The surface that this antibody Fv covers on the integration host factor-like helix-two turn-helix domain-containing protein is made of helices and connecting loops, with charged side chains set among hydrophobic ones. All structures and binding effects here are computed predictions, not laboratory measurements.

Target sequence: MSPAANSPTKHTAAPERSLNQRMDALQKANVIRTRRAQLKRDLKAGRVSIHQLLLEPPEFLETAKVFDMLLAVPKYGRVKANKILQTCRISPSKTIGGLSDRQRAELVGMLRK

Starting design: VH: QVQLQESGPGLVKPSETLSLTCTVSGFSVSNATLHWVRQAPGKGLEWLGVIYKGGIITYNTPFTSRLTISVDTSKNQFSLKLSSVTAADTAVYYCARSKYHIIDHWGQGTLVTVSS VL: EIVLTQSPDFQSVTPKEKVTITCRASQSVYNSLHWYQQKPDQSPKLLIKHANELMSGIPSRFSGSGSGTDFTLTINSLEAEDAATYYCQQSLSLPYTFGQGTKLEIK

Predicted starting complex, target first:
Amino acid sequence: MSPAANSPTKHTAAPERSLNQRMDALQKANVIRTRRAQLKRDLKAGRVSIHQLLLEPPEFLETAKVFDMLLAVPKYGRVKANKILQTCRISPSKTIGGLSDRQRAELVGMLRK
Amino acid sequence: QVQLQESGPGLVKPSETLSLTCTVSGFSVSNATLHWVRQAPGKGLEWLGVIYKGGIITYNTPFTSRLTISVDTSKNQFSLKLSSVTAADTAVYYCARSKYHIIDHWGQGTLVTVSS
Amino acid sequence: EIVLTQSPDFQSVTPKEKVTITCRASQSVYNSLHWYQQKPDQSPKLLIKHANELMSGIPSRFSGSGSGTDFTLTINSLEAEDAATYYCQQSLSLPYTFGQGTKLEIK
Repeated sequence: MSPAANSPTKHTAAPERSLNQRMDALQKANVIRTRRAQLKRDLKAGRVSIHQLLLEPPEFLETAKVFDMLLAVPKYGRVKANKILQTCRISPSKTIGGLSDRQRAELVGMLRK
Repeated sequence: QVQLQESGPGLVKPSETLSLTCTVSGFSVSNATLHWVRQAPGKGLEWLGVIYKGGIITYNTPFTSRLTISVDTSKNQFSLKLSSVTAADTAVYYCARSKYHIIDHWGQGTLVTVSS
Repeated sequence: EIVLTQSPDFQSVTPKEKVTITCRASQSVYNSLHWYQQKPDQSPKLLIKHANELMSGIPSRFSGSGSGTDFTLTINSLEAEDAATYYCQQSLSLPYTFGQGTKLEIK
């Protein structure tokens, strides 16, 4: 028989720590947003190729949607990007970190052309 | 613990093929981005090529006709073959792993001498 | 390809002094520049990633700065074990390229 879950007593220790946790999370999110924005500019300028990026994504891209990164490349509009994802059987909500090895290889193969 | 170790003959004759194997532990070659880098004696570092997760390979341009990188997932190894070697290919050869575009682990390196 | 030029090629330095090594890229690499230390007969060791992020286990006397085309590695109080060759390396685009190296000796 498993022990019953404890009912918690209310603790008041956390307002300062909760603020510190929120500030850390905001700082981390801001770093990610800034690095993604810079990378999108590089994709737009052609300084970085989308298929090489997908082969070894930076850590700050793991939670980015594949669809959003495709749209940063000038030759892909929304219709073409959706068609590429449909052809590879990739959901529009799929993140770069969530791609299977098969999905990644198929997508990279499509994008190298 | 992530470890990489190069192995292969230390002496290769001119015009023959240099063949090296990198044995890795602490991760699977099938889930990693792996590089070969070399360093001629007393010289700097020269990047040779990369094999990505999923088997896609990119070689540095001067080596595209002579270099082959391959993976053996059953042995957790990846390999380098460099054909038609000359004395200019004498170097310490390193295998390495990258994560997020950063080479963070290197093998010990193995010296290969190209000599008659 | 992106050429990285380090300066100086060689420097002989007294212990406890400050050492500055520069790396100049032929085009912007943003913050995709990394620093490695290589002691004699050893493999390279990653010191600093992304221009200024010190790797775990690296002493705090090492620091990096810069972005774009101009980068600096600083050793604030040189110790004897810091005698090595230092390389910058860019990972913005393939081929990955290294600077020619800066050899530090202790005097």

Numbering is sequential along each chain. Binder residues carry VH or VL, and residues without a prefix belong to the target. Each mutant is built on and compared with the baseline, the best design so far.

With VL Y30S, the binder may well bind the target far more avidly. The CDR-L1 tyrosine lies against Q38 and D42 and hydrogen-bonds to D42 and R47. Serine gives up R47 but bonds to both Q38 and D42, while VL H50 comes against R35. A small hydroxyl side chain seems to fit this polar helix face better than a ring. The mutant becomes the baseline.

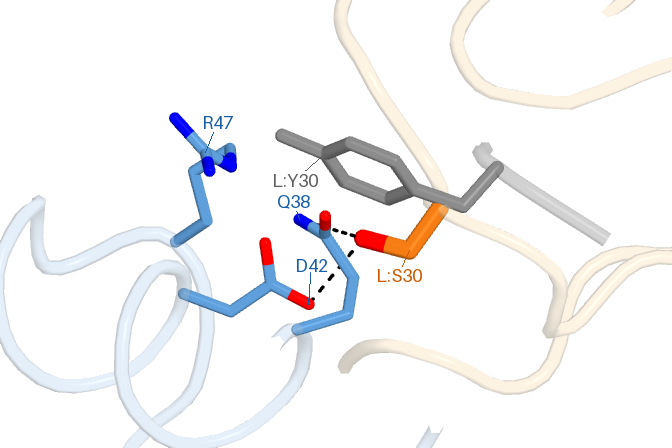
VL Y30S beside Q38, D42 and R47, with the old side chain gray, the new one orange and target residues blue. The close-ups each come from a single predicted structure, whose polar contacts are dashed; some don't hold up in repeat predictions, and the text doesn't count them.

VH Y52W against the baseline, in predicted binding: a large advantage to the baseline. Either CDR-H2 ring rests on L55 and E56, but the surrounding hydrogen bonds shift. VH T33 and VH H101 gain bonds to E56, while the VH K99 backbone loses its own. The bulkier indole may disturb the fit around this glutamate.

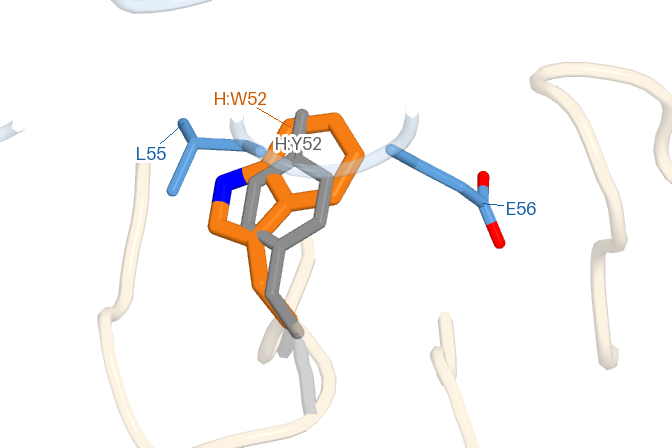
VH Y52W beside L55 and E56.

For VH Y52H + VH K99R + VL N31Y, predicted affinity rises relative to the baseline. VH H52 keeps L55 and lets go of E56, while VH R99, in CDR-H3, preserves the backbone bond to E56. In CDR-L1, VL Y31 leans on R35, which the asparagine only grazes. Aromatic rings often pair well with arginine, but this mutant cannot assign credit to any single replacement. All three enter the baseline.

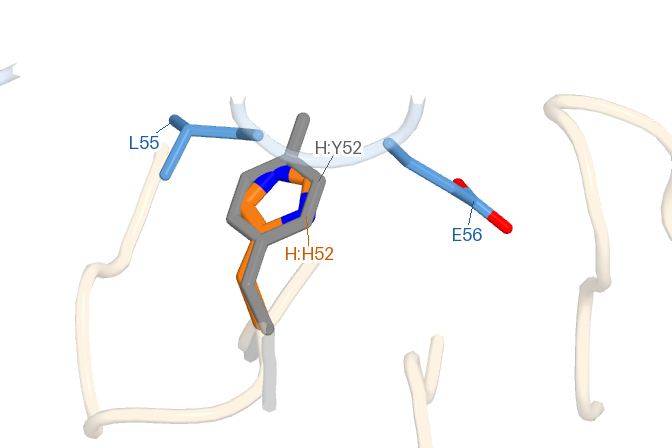
VH Y52H beside L55 and E56.

Under VH H101R, interaction with the target is expected to be favoured. The CDR-H3 histidine touches P58 and bonds to E56 through its backbone. Arginine keeps both, extends along L53, E56 and P57, and hydrogen-bonds to the backbone of Q52 and E56. Its length probably lets it fill the space where helix turns into loop and bring its guanidinium to the carbonyls there. The replacement is carried forward.

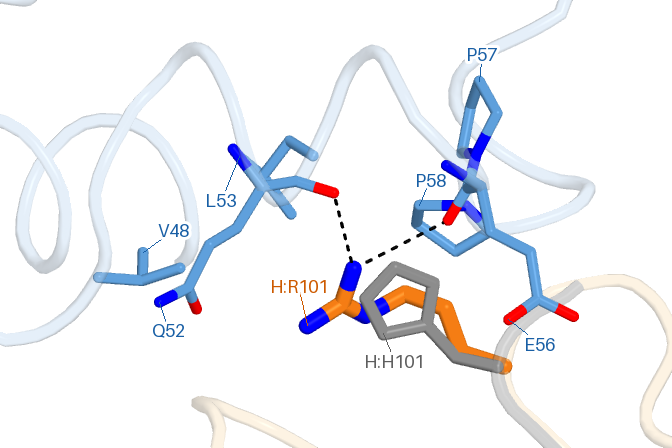
VH H101R among V48, Q52, L53, E56, P57 and P58.

If VH R101G is engineered into this binder, the target is predicted to find it a far looser partner. Glycine retains the backbone bond to E56 but none of the side-chain contacts, which probably explains much of the drop. Bonds from VH R99 to E56 and VL S30 to Q38 also go, and new contacts elsewhere do not appear to compensate. Arginine stays.

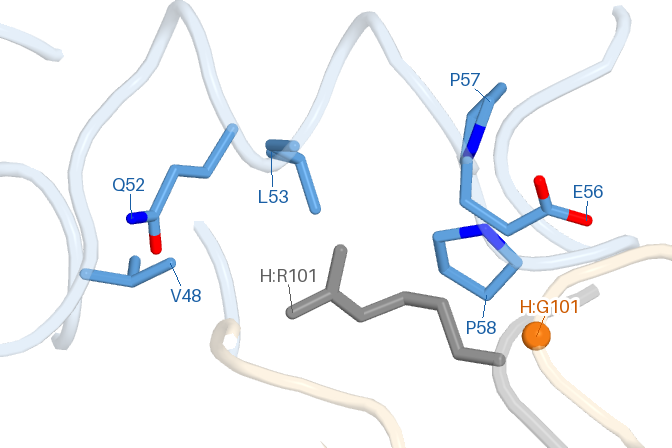
VH R101G among V48, Q52, L53, E56, P57 and P58.

Summary for VH K53N + VH I56M + VL S28Y: a predicted setback. In CDR-H2, VH N53 loses the lysine's salt bridge to D101, while VH M56 keeps L55 and adds R112. VL Y28 stays against R47 and bonds to Q38, as VL S30 loses its bond there. The missing charge pair and competition for Q38 are both plausible costs, though neither is isolated. The baseline stands.

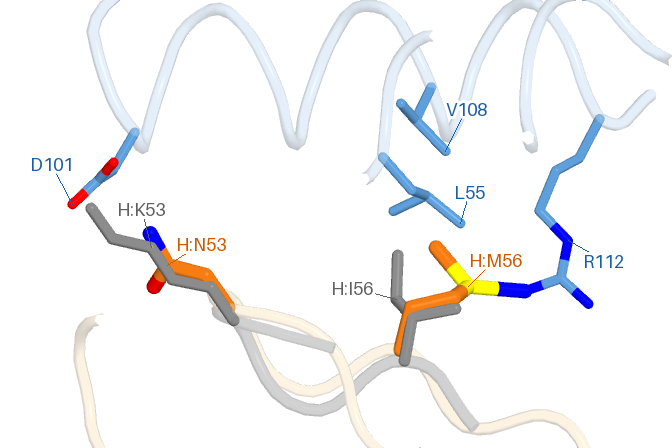
VH I56M + VH K53N with L55, D101, V108 and R112.

With VL H50D, the binder is expected to bind much as before. The CDR-L2 histidine lies against R35 and hydrogen-bonds to it, whereas aspartate hardly reaches it despite the complementary charge. The contacts do not explain why this loss costs so little. Histidine is retained.

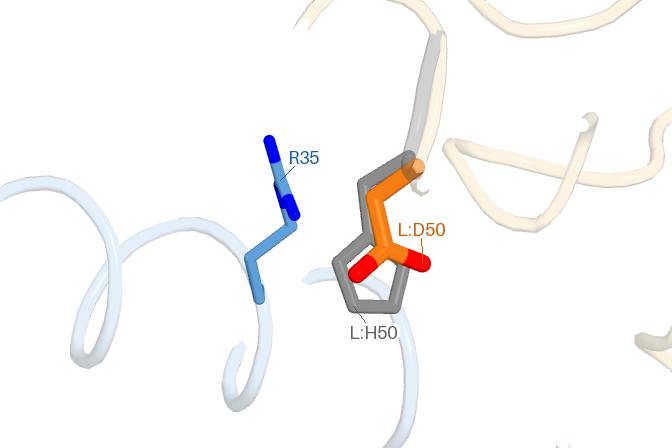
VL H50D beside R35.

VH Y100H against the baseline, in computed binding: roughly a tie. The CDR-H3 tyrosine covers P58, E59 and E62. Histidine still covers P58 and E59, meets E62 with a hydrogen bond instead, and keeps the backbone bond to E56. Either polar ring seems to suit this acidic stretch, and tyrosine stays.

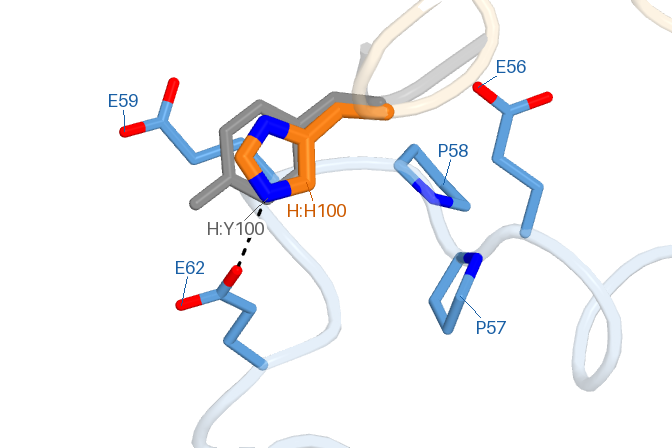
VH Y100H with E56, P57, P58, E59 and E62.

For VH T33I + VH Y100H + VH R101G, modelled affinity falls below the baseline. VH I33, in CDR-H1, touches E56 as threonine does, and VH H100 adds a bond to E62, but VH G101 lacks the arginine's side-chain contacts. VH K53 loses its salt bridge to D101 while VL K49 gains one to E59. Given the single mutants, glycine is the likeliest cause. None of these replacements is kept.

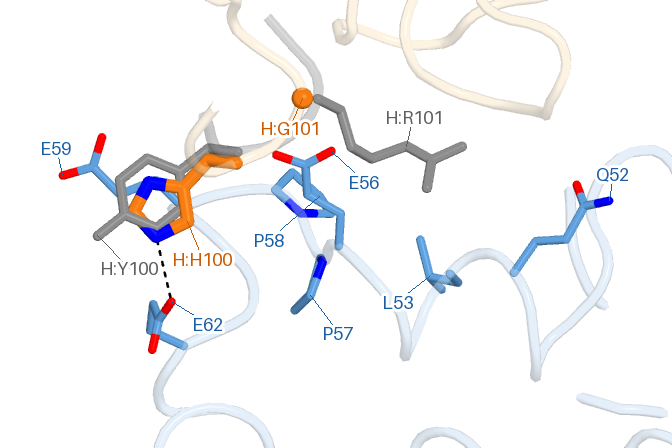
VH Y100H + VH R101G with Q52, L53, E56, P57, P58, E59 and E62.

Under VH S98Y, interaction with the target is predicted to be strongly disfavoured. The CDR-H3 serine hydrogen-bonds to E56, whereas tyrosine only presses against it. The backbones of VH R99 and VH R101 also lose their bonds to E56, although VH T33 gains one. The ring probably crowds the loop that cradles the carboxylate. Serine remains.

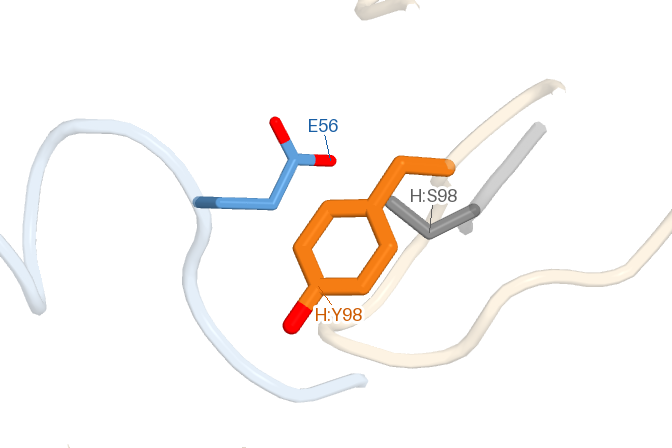
VH S98Y beside E56.

If VH R99K is introduced, the target is expected to find the binder an essentially unchanged partner. Arginine bonds to E56 through its backbone, while lysine only brushes that residue. The conserved positive charge and the neighbouring bonds to E56 may be enough. The baseline keeps arginine.

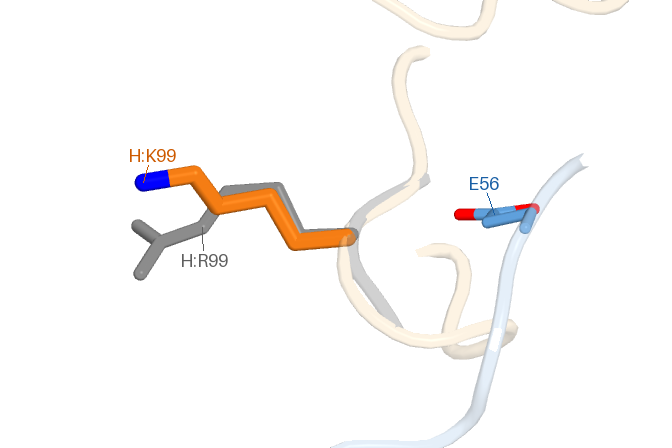
VH R99K beside E56.

Summary for VH I56L: a neutral change in predicted binding. Both isomers give CDR-H2 a hydrophobic contact with L55, and leucine also reaches R112, with no evident benefit. Covering L55 may be all that this position needs to do. Isoleucine stays.

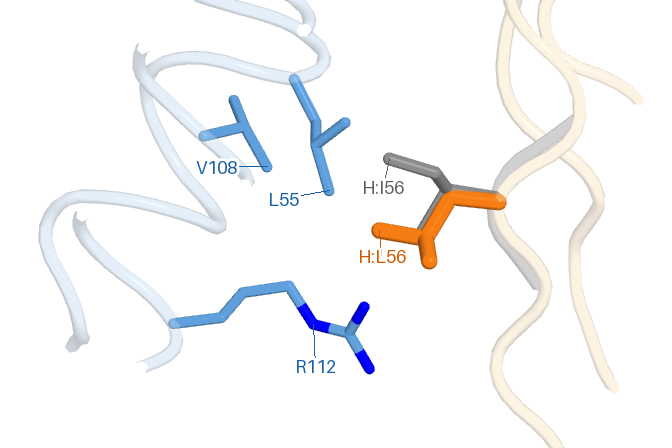
VH I56L with L55, V108 and R112.

With VL L94F, the binder is predicted to hold the target about as avidly as before. Both CDR-L3 residues sit against Q52 and bond to it through the backbone, an arrangement that seems indifferent to the larger ring. VH R101 loses its bond to the E56 backbone without apparent cost. Leucine is retained.

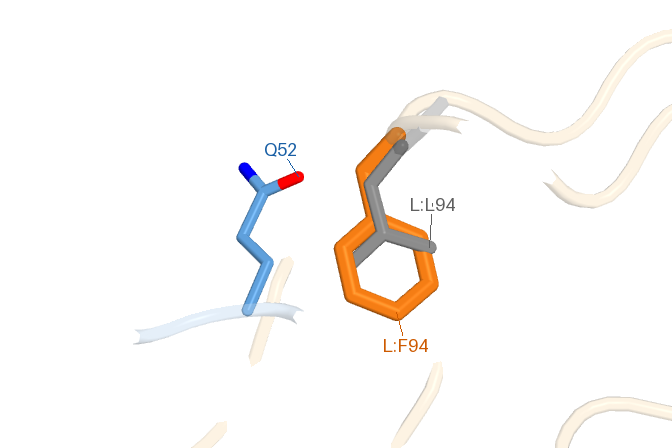
VL L94F beside Q52.

VL Y31D against the baseline, in modelled binding: about even. Tyrosine lies across T34 and R35, while aspartate forms a salt bridge with R35, and VL H50 loses its hydrogen bond to that arginine. The new charge pair may just offset what is given up. The baseline is unchanged.

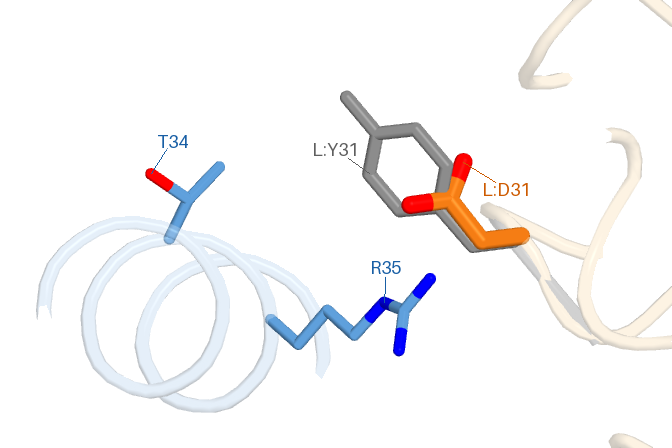
VL Y31D beside T34 and R35.

For VL S30Y, computed affinity falls far below the baseline. The restored tyrosine bonds to Q38 and R47 and touches D42, but lacks serine's hydrogen bond to D42. VL S28 also comes off R47, and VL Y31 off T34, suggesting that the ring props CDR-L1 away from the target. This agrees with the first mutant, and serine stays.

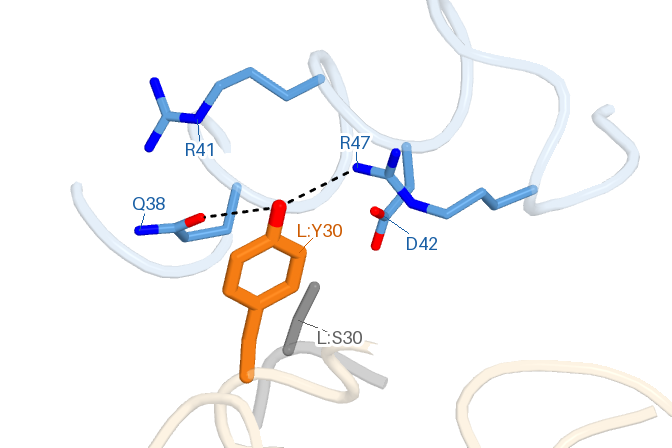
VL S30Y with Q38, R41, D42 and R47.

Under VL Q27D, interaction with the target is expected to be largely unaffected. The CDR-L1 glutamine only skims R47. Aspartate makes fuller contact but forms no salt bridge, so this position may be too peripheral to matter much. Glutamine remains.

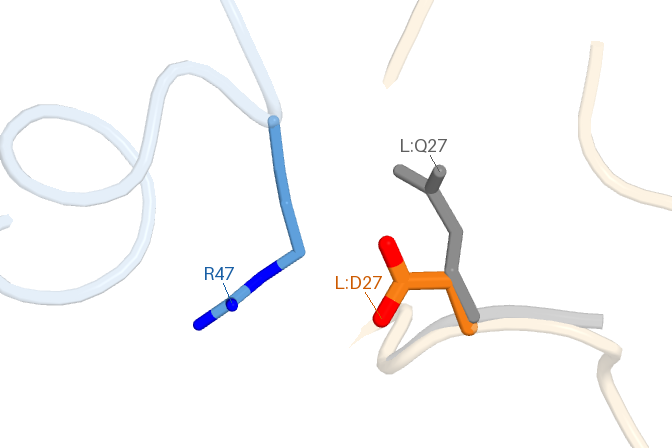
VL Q27D beside R47.

If VL Y31N is built in, the target is predicted to find the binder about as tight a partner. Asparagine keeps the contact with R35 and loses T34, so the ring appears dispensable, though it stays in the baseline. Since undoing VH K99R is also neutral, VH Y52H is the likeliest source of the earlier three-replacement gain, but it is not tested alone.

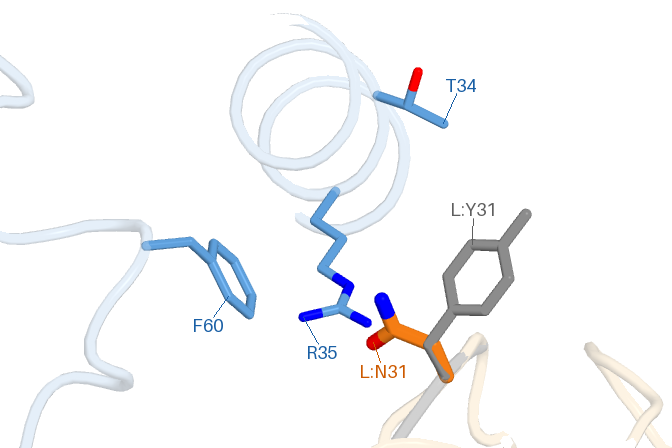
VL Y31N with T34, R35 and F60.

Summary for VL S30Q: a setback in predicted binding. Glutamine still bonds to D42 and touches Q38, but loses serine's hydrogen bond to Q38. As with tyrosine, VL S28 leaves R47 and VL Y31 leaves T34. Polarity alone seems insufficient here when the side chain is longer, and serine is kept.

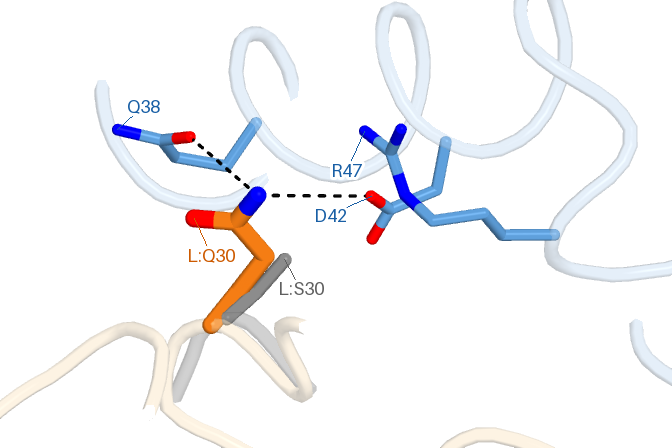
VL S30Q with Q38, D42 and R47.

The best design overall carries VH Y52H + VH K99R + VH H101R + VL Y30S + VL N31Y. It is predicted to bind far better than the start, and its interface is modelled with confidence.

Final design: VH: QVQLQESGPGLVKPSETLSLTCTVSGFSVSNATLHWVRQAPGKGLEWLGVIHKGGIITYNTPFTSRLTISVDTSKNQFSLKLSSVTAADTAVYYCARSRYRIIDHWGQGTLVTVSS VL: EIVLTQSPDFQSVTPKEKVTITCRASQSVSYSLHWYQQKPDQSPKLLIKHANELMSGIPSRFSGSGSGTDFTLTINSLEAEDAATYYCQQSLSLPYTFGQGTKLEIK

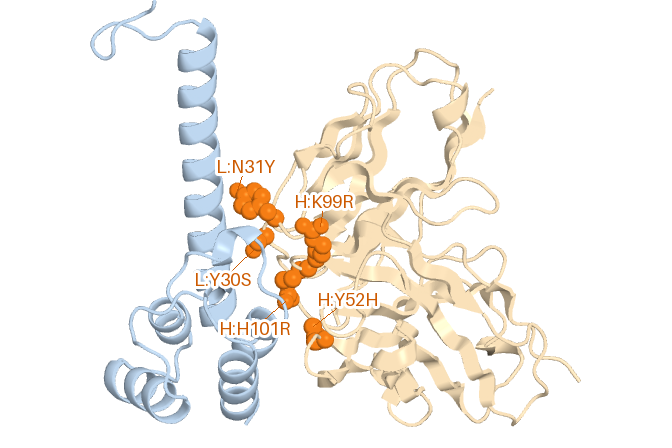
The whole final complex, with the target pale blue, the binder pale orange and side chains that differ from the start as orange spheres.

The predictions favour a binder whose CDR-H3 surrounds E56, using a small hydroxyl at VH S98 and backbone bonds from VH R99 through VH R101. At VH 101 they favour a long hydrogen-bond donor, arginine, lying along L53, P57 and P58 and reaching the target backbone. In CDR-L1, VL 30 does best as a serine that bonds to both Q38 and D42. Beside L55, a compact ring appears preferable at VH 52, and the salt bridge from VH K53 to D101 is probably worth keeping, although both inferences rest partly or wholly on combined replacements.

There is latitude elsewhere: tyrosine or histidine at VH 100, arginine or lysine at VH 99, isoleucine or leucine at VH 56, and the alternatives tried at VL 27, VL 31, VL 50 and VL 94 all give similar predicted binding. The changes to avoid are tyrosine or glutamine at VL 30, tryptophan at VH 52 and tyrosine at VH 98, which all add bulk where space seems tight, and removal of the side chain at VH 101.